# Shaping a nanobody against a bacterial nucleotidyl transferase domain

The target is a bacterial protein containing a polymerase nucleotidyl transferase domain. Its binding site joins a largely hydrophobic helical face to a strand and loops bearing acidic residues.

Target sequence: MRRALAGNLRDRLFRHRDEVRRIVVEYHAADPRVFGSVARDEATESSDVDLLVDFTPEAGLLDEIGLRLALADLLHADVDVVASDTLRGDLRDRILREAVPV

Starting nanobody: EVQLVESGGGLVQPGRSLTLSCAASGFTVSDSDVGWYRQAPGKQRELVAAIVDNIPLYADSVKGRFTISRDNAKNSIYLQMNSLRPEDTALYYCAKIELGRGSSGGYSAYAYWGQGTQVTVSS

Here is the predicted structure of the unmutated complex.
């Protein structure tokens, strides 16, 4: 079958890890980590890829939008990008515990 | 249905200008987030200019040289490209940008785009 119909979303993410890392740097971000259902290997075809990144001070709104669009195009999936500096309290702790480096 | 038809591309010498146009249908340009992407050979598509919440935004590589605008009466989107360089060579797409919900407090995005218009900058 064609690549769009193959494998689970977690496998697709990690097969493209080099390109994901390159795109993240291109959009003024760093340290991509996956969390949520993909990190727990519980994702379905309809799942988002939940990605945690650190945006550098150079990043602006265009970088945030562009990163999301580029990753969605690469992965053929919805990508939910969370900036690490927006996380607080118990939510932050839970996400950081499950997050897996890409 | 959403349709976007790009035009205005061509072959130009470095330092010259082009204006790209995009005729939009199926949505109101003035009520929407819109942008211009480009894709150079061997590279992924990149967003180079956008209007989001009525604020124009530009990638560092084109800032000061490109201007995005829209014409509500014509339901059209434009990209004025000045001081063109060989590295601006790409297939240019206009886009309707949809910013979506994040299940974990983030945001997602996707776009509708057309067939694109080729811009080639060569000496």
């Amino acid at each position: 079958m064609r690549r769009a119909l193959a494998g689970n979303l977690r496998d697709r993410l990690f097969r493209h890890r080099d390109e994901v890392r390159r795109i993240v740097v291109e959009y003024h971000a760093a340290d991509p980590r996956v969390f949520g259902s993909v990190a727990r290997d519980e994702a379905t075809e309809s799942s988002d890829v939940d990605l945690l990144v650190d945006f550098t001070p150079e990043a602006g709104l265009l970088d945030e939008i562009g990163l999301r669009l580029a990753l969605a195009d690469l992965l053929h999936a919805d990508v939910d990008v969370v900036a690490s500096d927006t996380l607080r309290g118990d939510l932050r702790d839970r996400i950081l515990r499950e997050a897996v480096p890409v | 249905e959403v349709q976007l038809v790009e035009s205005g591309g061509g072959l130009v010498q470095p330092g010259r200008s082009l204006t790209l146009s995009c005729a939009a249908s199926g949505f109101t340009v003035s009520d929407s987030d819109v942008g211009w992407y480009r894709q150079a050979p061997g590279k992924q598509r990149e967003l180079v200019a956008a209007i989001v919440d009525n604020i124009p935004l530009y990638a560092d590589s084109v800032k000061g040289r490109f201007t995005i605008s829209r014409d509500n009466a014509k339901n059209s989107i434009y990209l004025q490209m000045n001081s063109l360089r060989p590295e601006d060579t790409a297939l240019y797409y206009c886009a309707k940008i949809e910013l979506g919900r994040g299940s974990s407090g983030g945001y997602s995005a996707y776009a509708y785009w057309g067939q694109g218009t080729q811009v080639t900058v060569s000496s």

Residues are numbered sequentially along each chain, not by an antibody scheme. All structures and outcomes are computed, and none has been checked by experiment. Every swap is in the binder, and each mutant is built from and compared with the current lead, initially the starting nanobody.

## 1. Ser108Asn and Tyr110Leu

Problem: In CDR3, Ser108 grazes target Arg68 and Val79, and Tyr110 grazes target Leu69. What do Ser108Asn and Tyr110Leu do together?

Solution: Predicted affinity holds steady, so neither is kept. Both positions remain peripheral, and new hydrogen bonds elsewhere, to target Tyr27 and Asp50, bring no evident benefit.

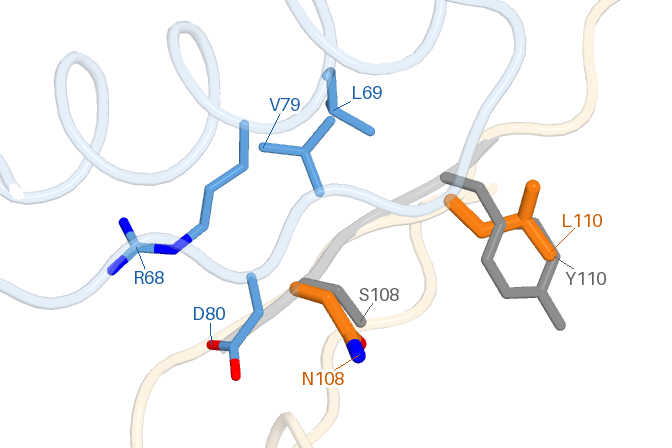
Ser108Asn and Tyr110Leu, with old side chains gray, new ones orange, and target Arg68, Leu69, Val79 and Asp80 blue. Here and below, any dashes link polar atoms that lie close in one sampled model; the description keeps to bonds found in a majority of the models.

## 2. Ala109Gln

Problem: Ala109 in CDR3 rests against target Arg68 and Leu69. How does Ala109Gln fare?

Solution: Predicted affinity falls. The mutant cannot be placed reliably, perhaps because glutamine needs more room than the helix leaves.

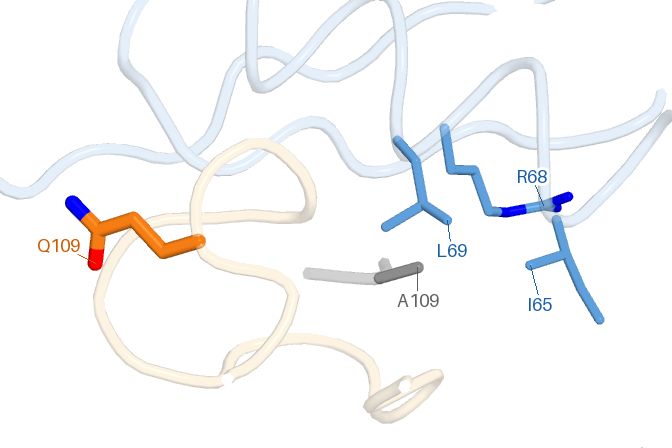
Ala109Gln overlaid on the earlier pose, beside target Ile65, Arg68 and Leu69.

## 3. Ser108Asp

Problem: Ser108 only brushes target Arg68 and Val79. Does Ser108Asp matter?

Solution: It lowers predicted affinity and leaves the binding geometry uncertain. Since similarly sized asparagine is tolerated in mutant 1, repulsion from target Asp78 and Asp80 is a plausible cause.

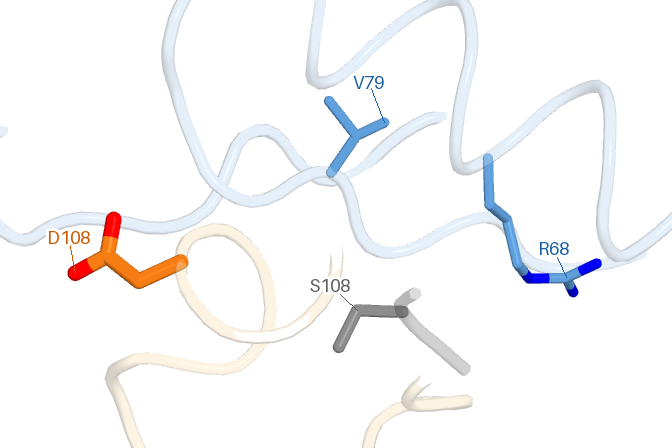
Ser108Asp overlaid on the earlier pose, near target Arg68 and Val79.

## 4. Ala50Asp

Problem: Ala50 in CDR2 lightly contacts target Leu62. What follows from Ala50Asp?

Solution: Predicted affinity drops, and no dependable complex emerges. Burying a charge beside leucine is probably costly.

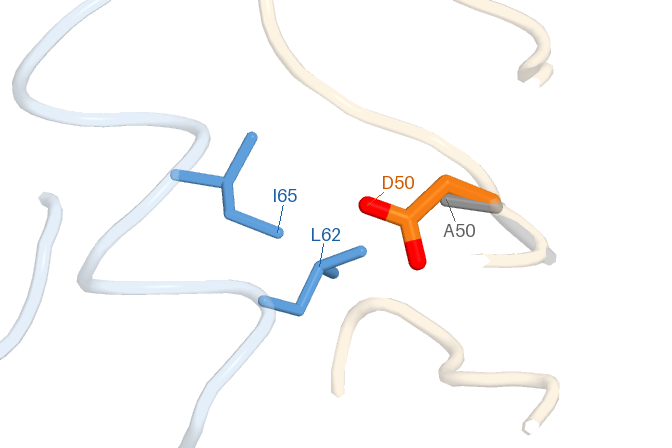
Ala50Asp superimposed on the earlier pose, with target Leu62 and Ile65.

## 5. Ala111His

Problem: Ala111 in CDR3 skims target Leu69. What does Ala111His change?

Solution: Predicted affinity falls. The mutant's placement is unclear, but the imidazole ring may crowd the helix.

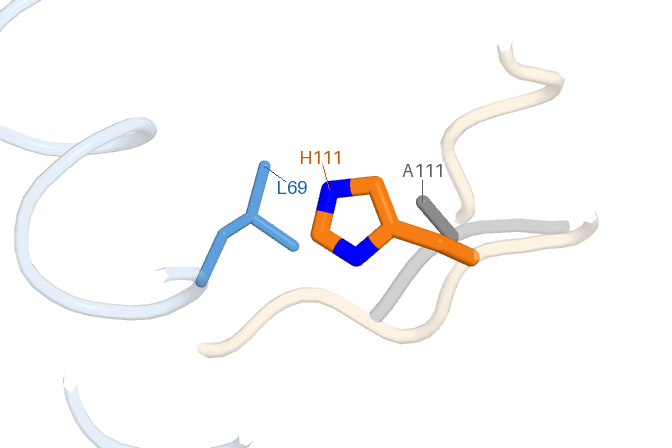
Ala111His overlaid on the earlier pose, next to target Leu69.

## 6. Tyr107Ser

Problem: Tyr107 in CDR3 lies against target Arg68 and has backbone-mediated hydrogen bonds with Arg68, Asp80 and Val81. What happens with Tyr107Ser?

Solution: Predicted affinity is about the same, and the current lead stays. Serine retains only a faint contact with target Asp80, so the contacts do not explain this tolerance.

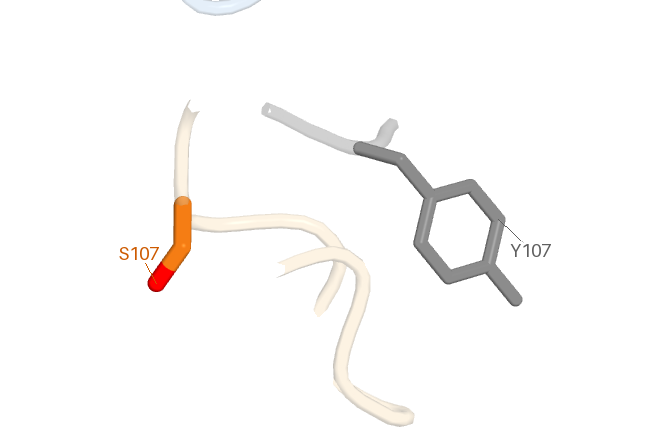
Tyr107Ser, with the old binder superimposed on the new pose.

## 7. Tyr58Trp and Ser108Trp

Problem: Tyr58 in CDR2 grazes target Leu62, while Ser108 borders target Arg68 and Val79. How do Tyr58Trp and Ser108Trp perform?

Solution: Predicted affinity hardly moves, and neither is adopted. Both tryptophans keep the same marginal contacts, suggesting that their bulk stays outside the interface.

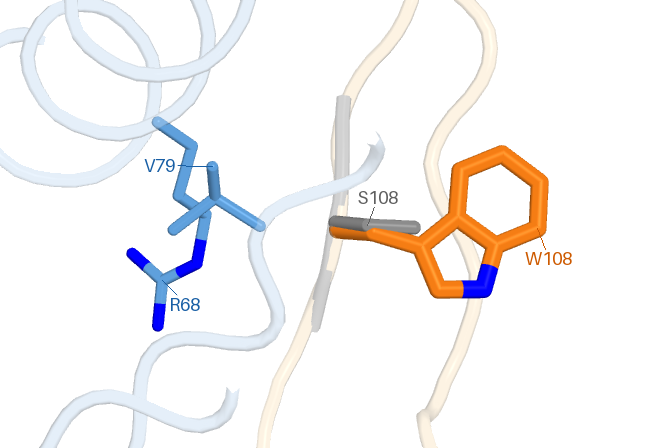
Ser108Trp beside target Arg68 and Val79.

## 8. Gly102Lys and Tyr110Lys

Problem: In CDR3, Gly102 brushes target Asp80 and Tyr110 brushes target Leu69. What comes of Gly102Lys with Tyr110Lys?

Solution: Predicted affinity rises, and this mutant becomes the current lead. Lys102 forms a salt bridge with target Asp48 and leans on Asp80, while Lys110 stays peripheral. Binder Ser104 replaces Gly106 in hydrogen bonding to target Asp80, and Tyr107 gains a hydrogen bond to target Glu64. Charge pairing probably helps, though neither swap is tested alone.

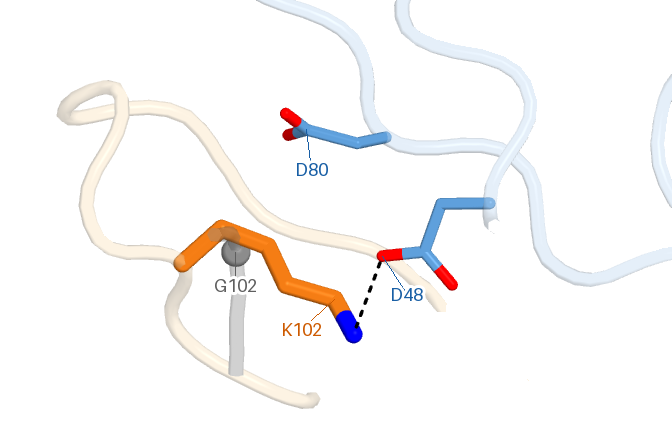
Gly102Lys with target Asp48 and Asp80.

## 9. Ser103Leu and Gly106Pro

Problem: In CDR3, Ser103 grazes target Leu91, and Gly106 skims the target strand from Asp80 to Val82. What about Ser103Leu plus Gly106Pro?

Solution: Predicted affinity falls sharply, with no trustworthy arrangement of the complex. Proline may distort the loop, but leucine could also contribute.

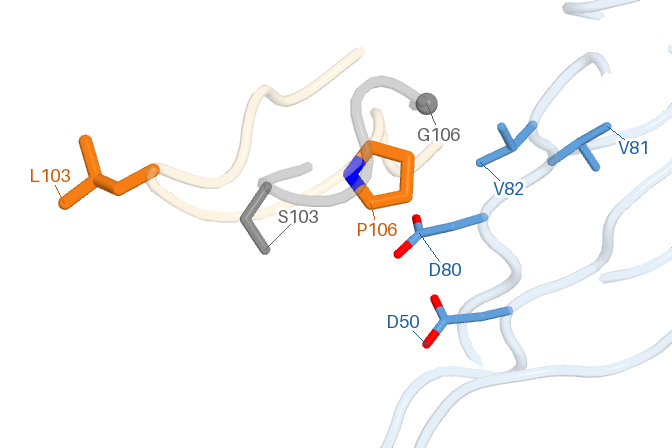
Gly106Pro and Ser103Leu with target Asp50, Asp80, Val81 and Val82.

## 10. Lys102Gly and Ser108Pro

Problem: Lys102 engages target Asp48 and Asp80, while Ser108 borders target Arg68, Val79 and Asp80. Where do Lys102Gly and Ser108Pro take the design?

Solution: Predicted affinity plunges, and the pose becomes uncertain. Glycine cannot form the salt bridge and proline restricts the backbone, so both may share the cost.

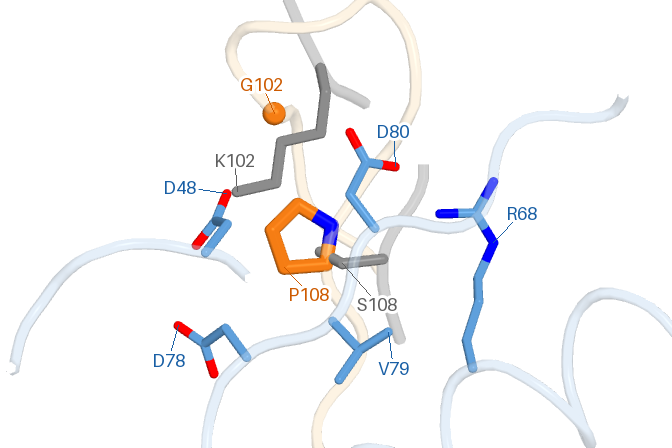
Lys102Gly and Ser108Pro among target Asp48, Arg68, Asp78, Val79 and Asp80.

## 11. Ser104Val

Problem: Ser104 in CDR3 sits against target Phe35 and hydrogen bonds to Asp80. How does Ser104Val compare?

Solution: Predicted affinity falls. Valine contacts target Phe35, Leu91 and Ile95, but the added packing apparently cannot repay the lost hydrogen bond.

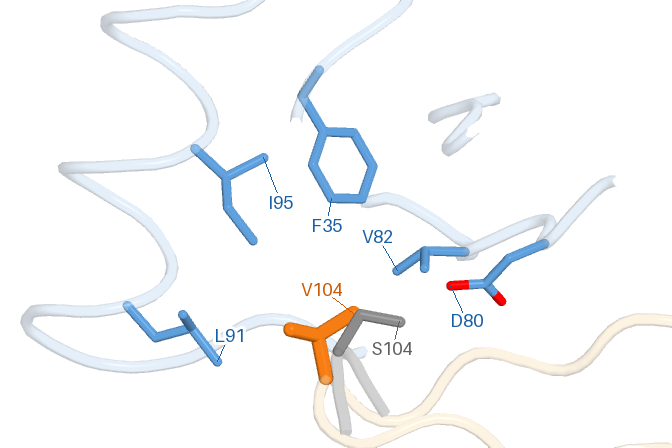
Ser104Val among target Phe35, Asp80, Val82, Leu91 and Ile95.

## 12. Ala109Trp

Problem: Ala109 still meets target Arg68 and Leu69. What does Ala109Trp do?

Solution: A large fall in predicted affinity follows, without a reliable pose. Together with the glutamine result, this suggests room for only a small side chain.

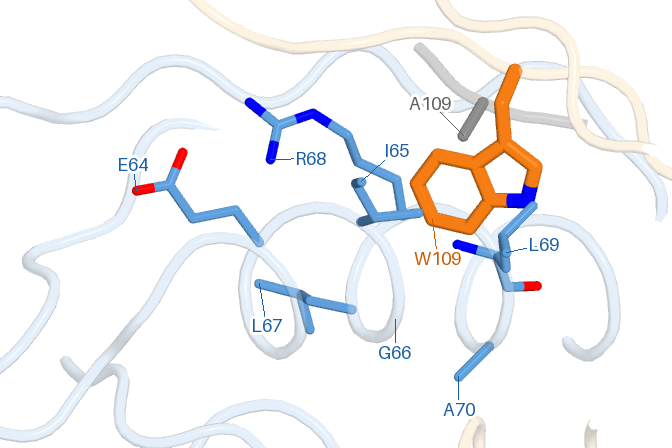
Ala109Trp overlaid on the earlier pose, with target Glu64 through Ala70.

## 13. Ile97Phe

Problem: Ile97 in CDR3 makes glancing contact with target Ile65. Does Ile97Phe make a difference?

Solution: Predicted affinity falls steeply. No clear binding mode emerges, and the rigid ring may disturb packing at the loop's base.

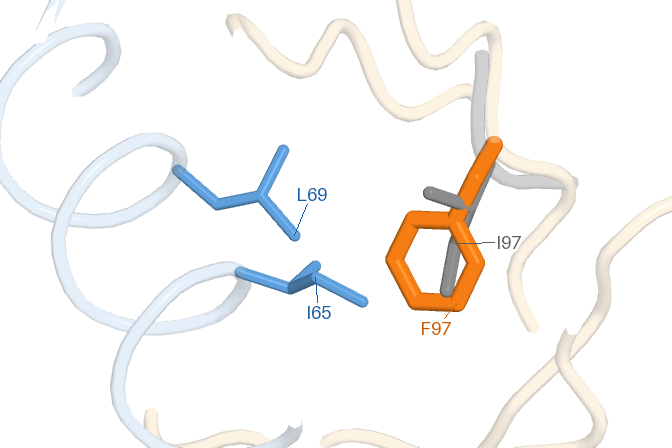
Ile97Phe superimposed on the earlier pose, near target Ile65 and Leu69.

## 14. Leu57Asn

Problem: Leu57 in CDR2 nestles against target Leu61 and Leu62. What results from Leu57Asn?

Solution: Predicted affinity rises greatly, making this the current lead. Asn57 retains packing with target Leu62, binder Ala111 settles against target Leu69, and binder Val52 loses its packing with target Ile65. A small shift in seating may help, but the contacts do not clearly explain so large a gain.

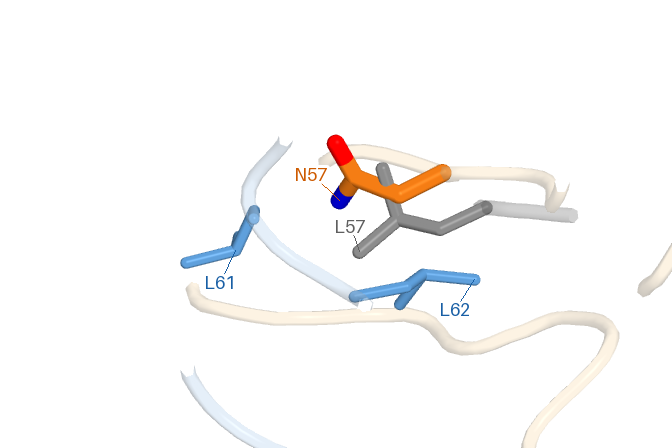
Leu57Asn beside target Leu61 and Leu62.

## 15. Tyr58Arg and Tyr107Leu

Problem: Tyr58 grazes target Leu62, and Tyr107 has hydrogen bonds with target Glu64, Arg68, Asp80 and Val81. How do Tyr58Arg and Tyr107Leu fare?

Solution: Predicted affinity drops heavily. Arg58 stays marginal, while Leu107 keeps target Arg68 and Val81 but loses the Glu64 and Asp80 bonds. Binder Ser104 loses its contacts, and Lys102 loses a salt bridge that the current lead makes with target Asp78. The loop may shift, but serine's earlier tolerance at 107 cautions against blaming tyrosine's removal alone.

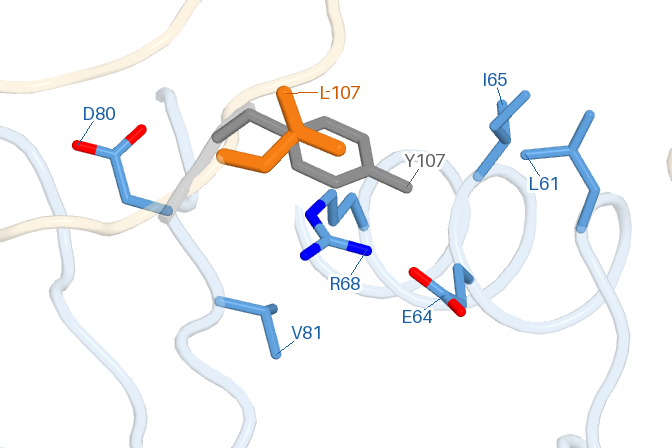
Tyr107Leu with target Glu64, Arg68, Asp80 and Val81.

## 16. Ser104Met

Problem: Ser104 still contacts target Phe35 and hydrogen bonds to Asp80. What happens with Ser104Met?

Solution: Predicted affinity declines. Methionine reaches target Phe35, Leu91 and Ile95, but the hydrogen bond disappears, as does the bridge from Lys102 to target Asp78. As with valine, the hydroxyl seems worth more than extra hydrophobic contact.

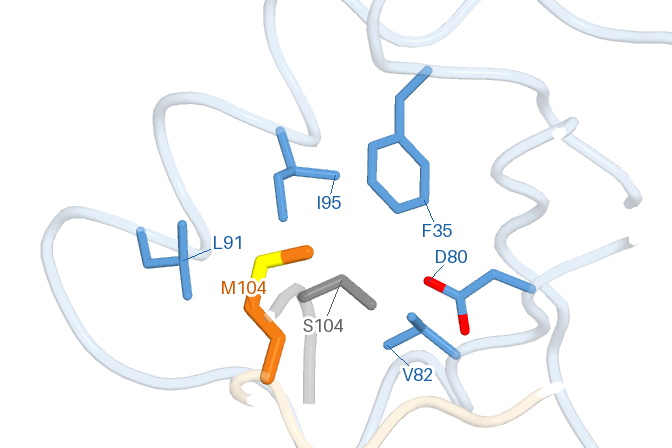
Ser104Met among target Phe35, Asp80, Val82, Leu91 and Ile95.

## 17. Gly100Ser

Problem: Gly100 in CDR3 has no persistent contact with the target. What does Gly100Ser change?

Solution: Predicted affinity rises, and the swap joins the current lead. Serine makes no lasting contact either, so the benefit may come from a less flexible loop.

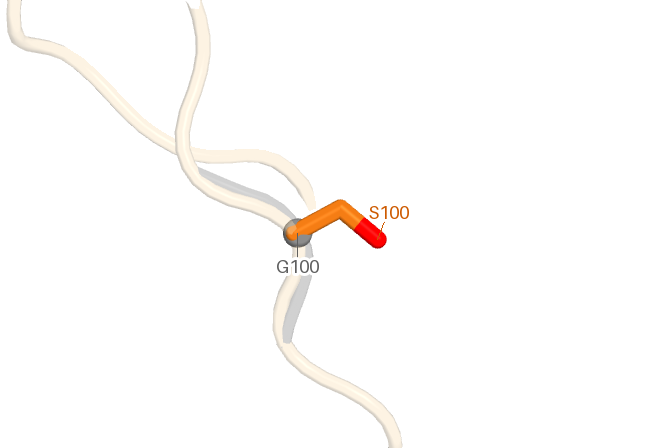
Gly100Ser, with no target residue near enough to show.

## 18. Gly106Tyr

Problem: Gly106 skims target Asp80, Val81 and Val82. How does Gly106Tyr perform?

Solution: Predicted affinity falls sharply. Tyrosine only brushes target Val81, and binder Arg45, Lys102 and Ser104 lose contacts with target Tyr27, Asp78 and Phe35, respectively. Its bulk probably pushes the loop off the strand.

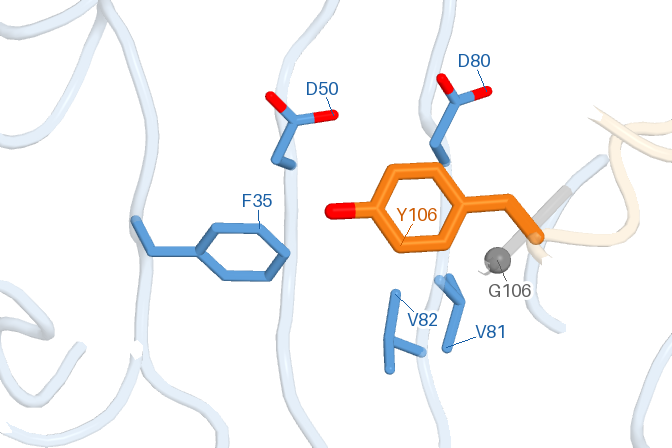
Gly106Tyr with target Phe35, Asp50, Asp80, Val81 and Val82.

## 19. Ser104Asn and Gly106Ile

Problem: Ser104 engages target Phe35 and Asp80, while Gly106 grazes the target strand. What follows from Ser104Asn with Gly106Ile?

Solution: The fall in predicted affinity is large. Ile106 meets target Arg68 and Tyr107 gains contact with target Asp80, but Asn104 disengages and Lys102 loses its acidic partners. The loop appears to rearrange, and either swap could be responsible.

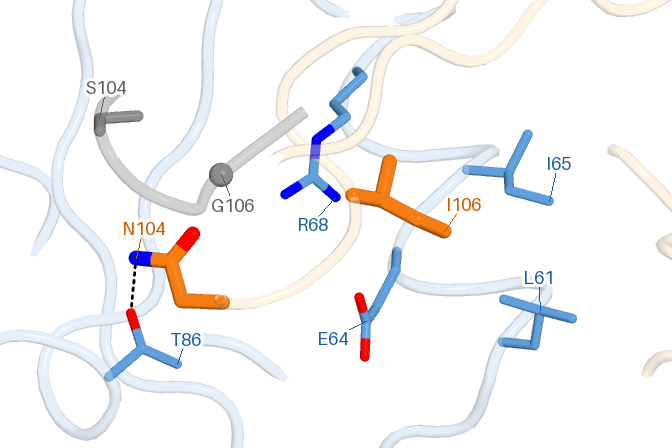
Gly106Ile and Ser104Asn, with the old binder overlaid on the new pose, near target Leu61, Glu64, Ile65, Arg68 and Thr86.

## What does this target want from a binder?

The best design is mutant 17, carrying Leu57Asn, Gly100Ser, Gly102Lys and Tyr110Lys. Its predicted affinity is far above the start's, and its interface is modelled with confidence.

Final sequence: EVQLVESGGGLVQPGRSLTLSCAASGFTVSDSDVGWYRQAPGKQRELVAAIVDNIPNYADSVKGRFTISRDNAKNSIYLQMNSLRPEDTALYYCAKIELSRKSSGGYSAKAYWGQGTQVTVSS

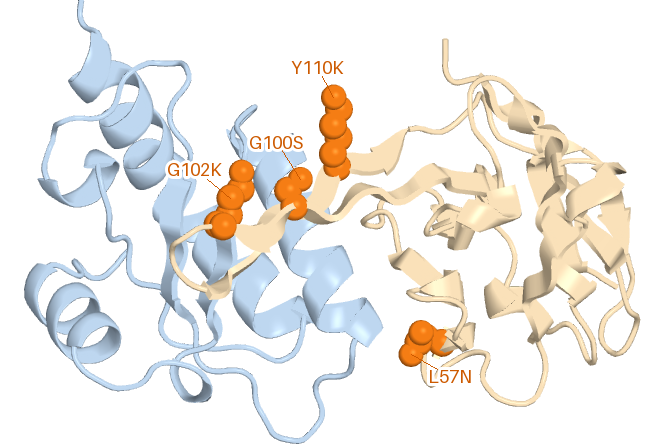
The final complex, with the target pale blue, the binder pale orange and side chains that differ from the start as orange spheres.

The predictions favor a mostly hydrophobic surface over target Leu61, Leu62, Ile65 and Leu69, supplied by binder Tyr37, Leu47, Val52, Leu99, Ala109 and Ala111. Even so, asparagine outranks leucine at binder position 57.

For the acidic patch, they favor binder Lys102 pairing with target Asp48 and Asp78, and small, polar Ser104 bonding to target Asp80. Binder Tyr107 links helix and strand, Ser108 bonds to target Asp78, and Ser100 and Gly106 probably support the loop's shape.

In the binder, the predictions argue against larger side chains at 97, 106, 109 and 111, aspartate at 50 or 108, and hydrophobic replacements at 104. Proline at 106 or 108 also looks unfavorable, though each appears only alongside another swap.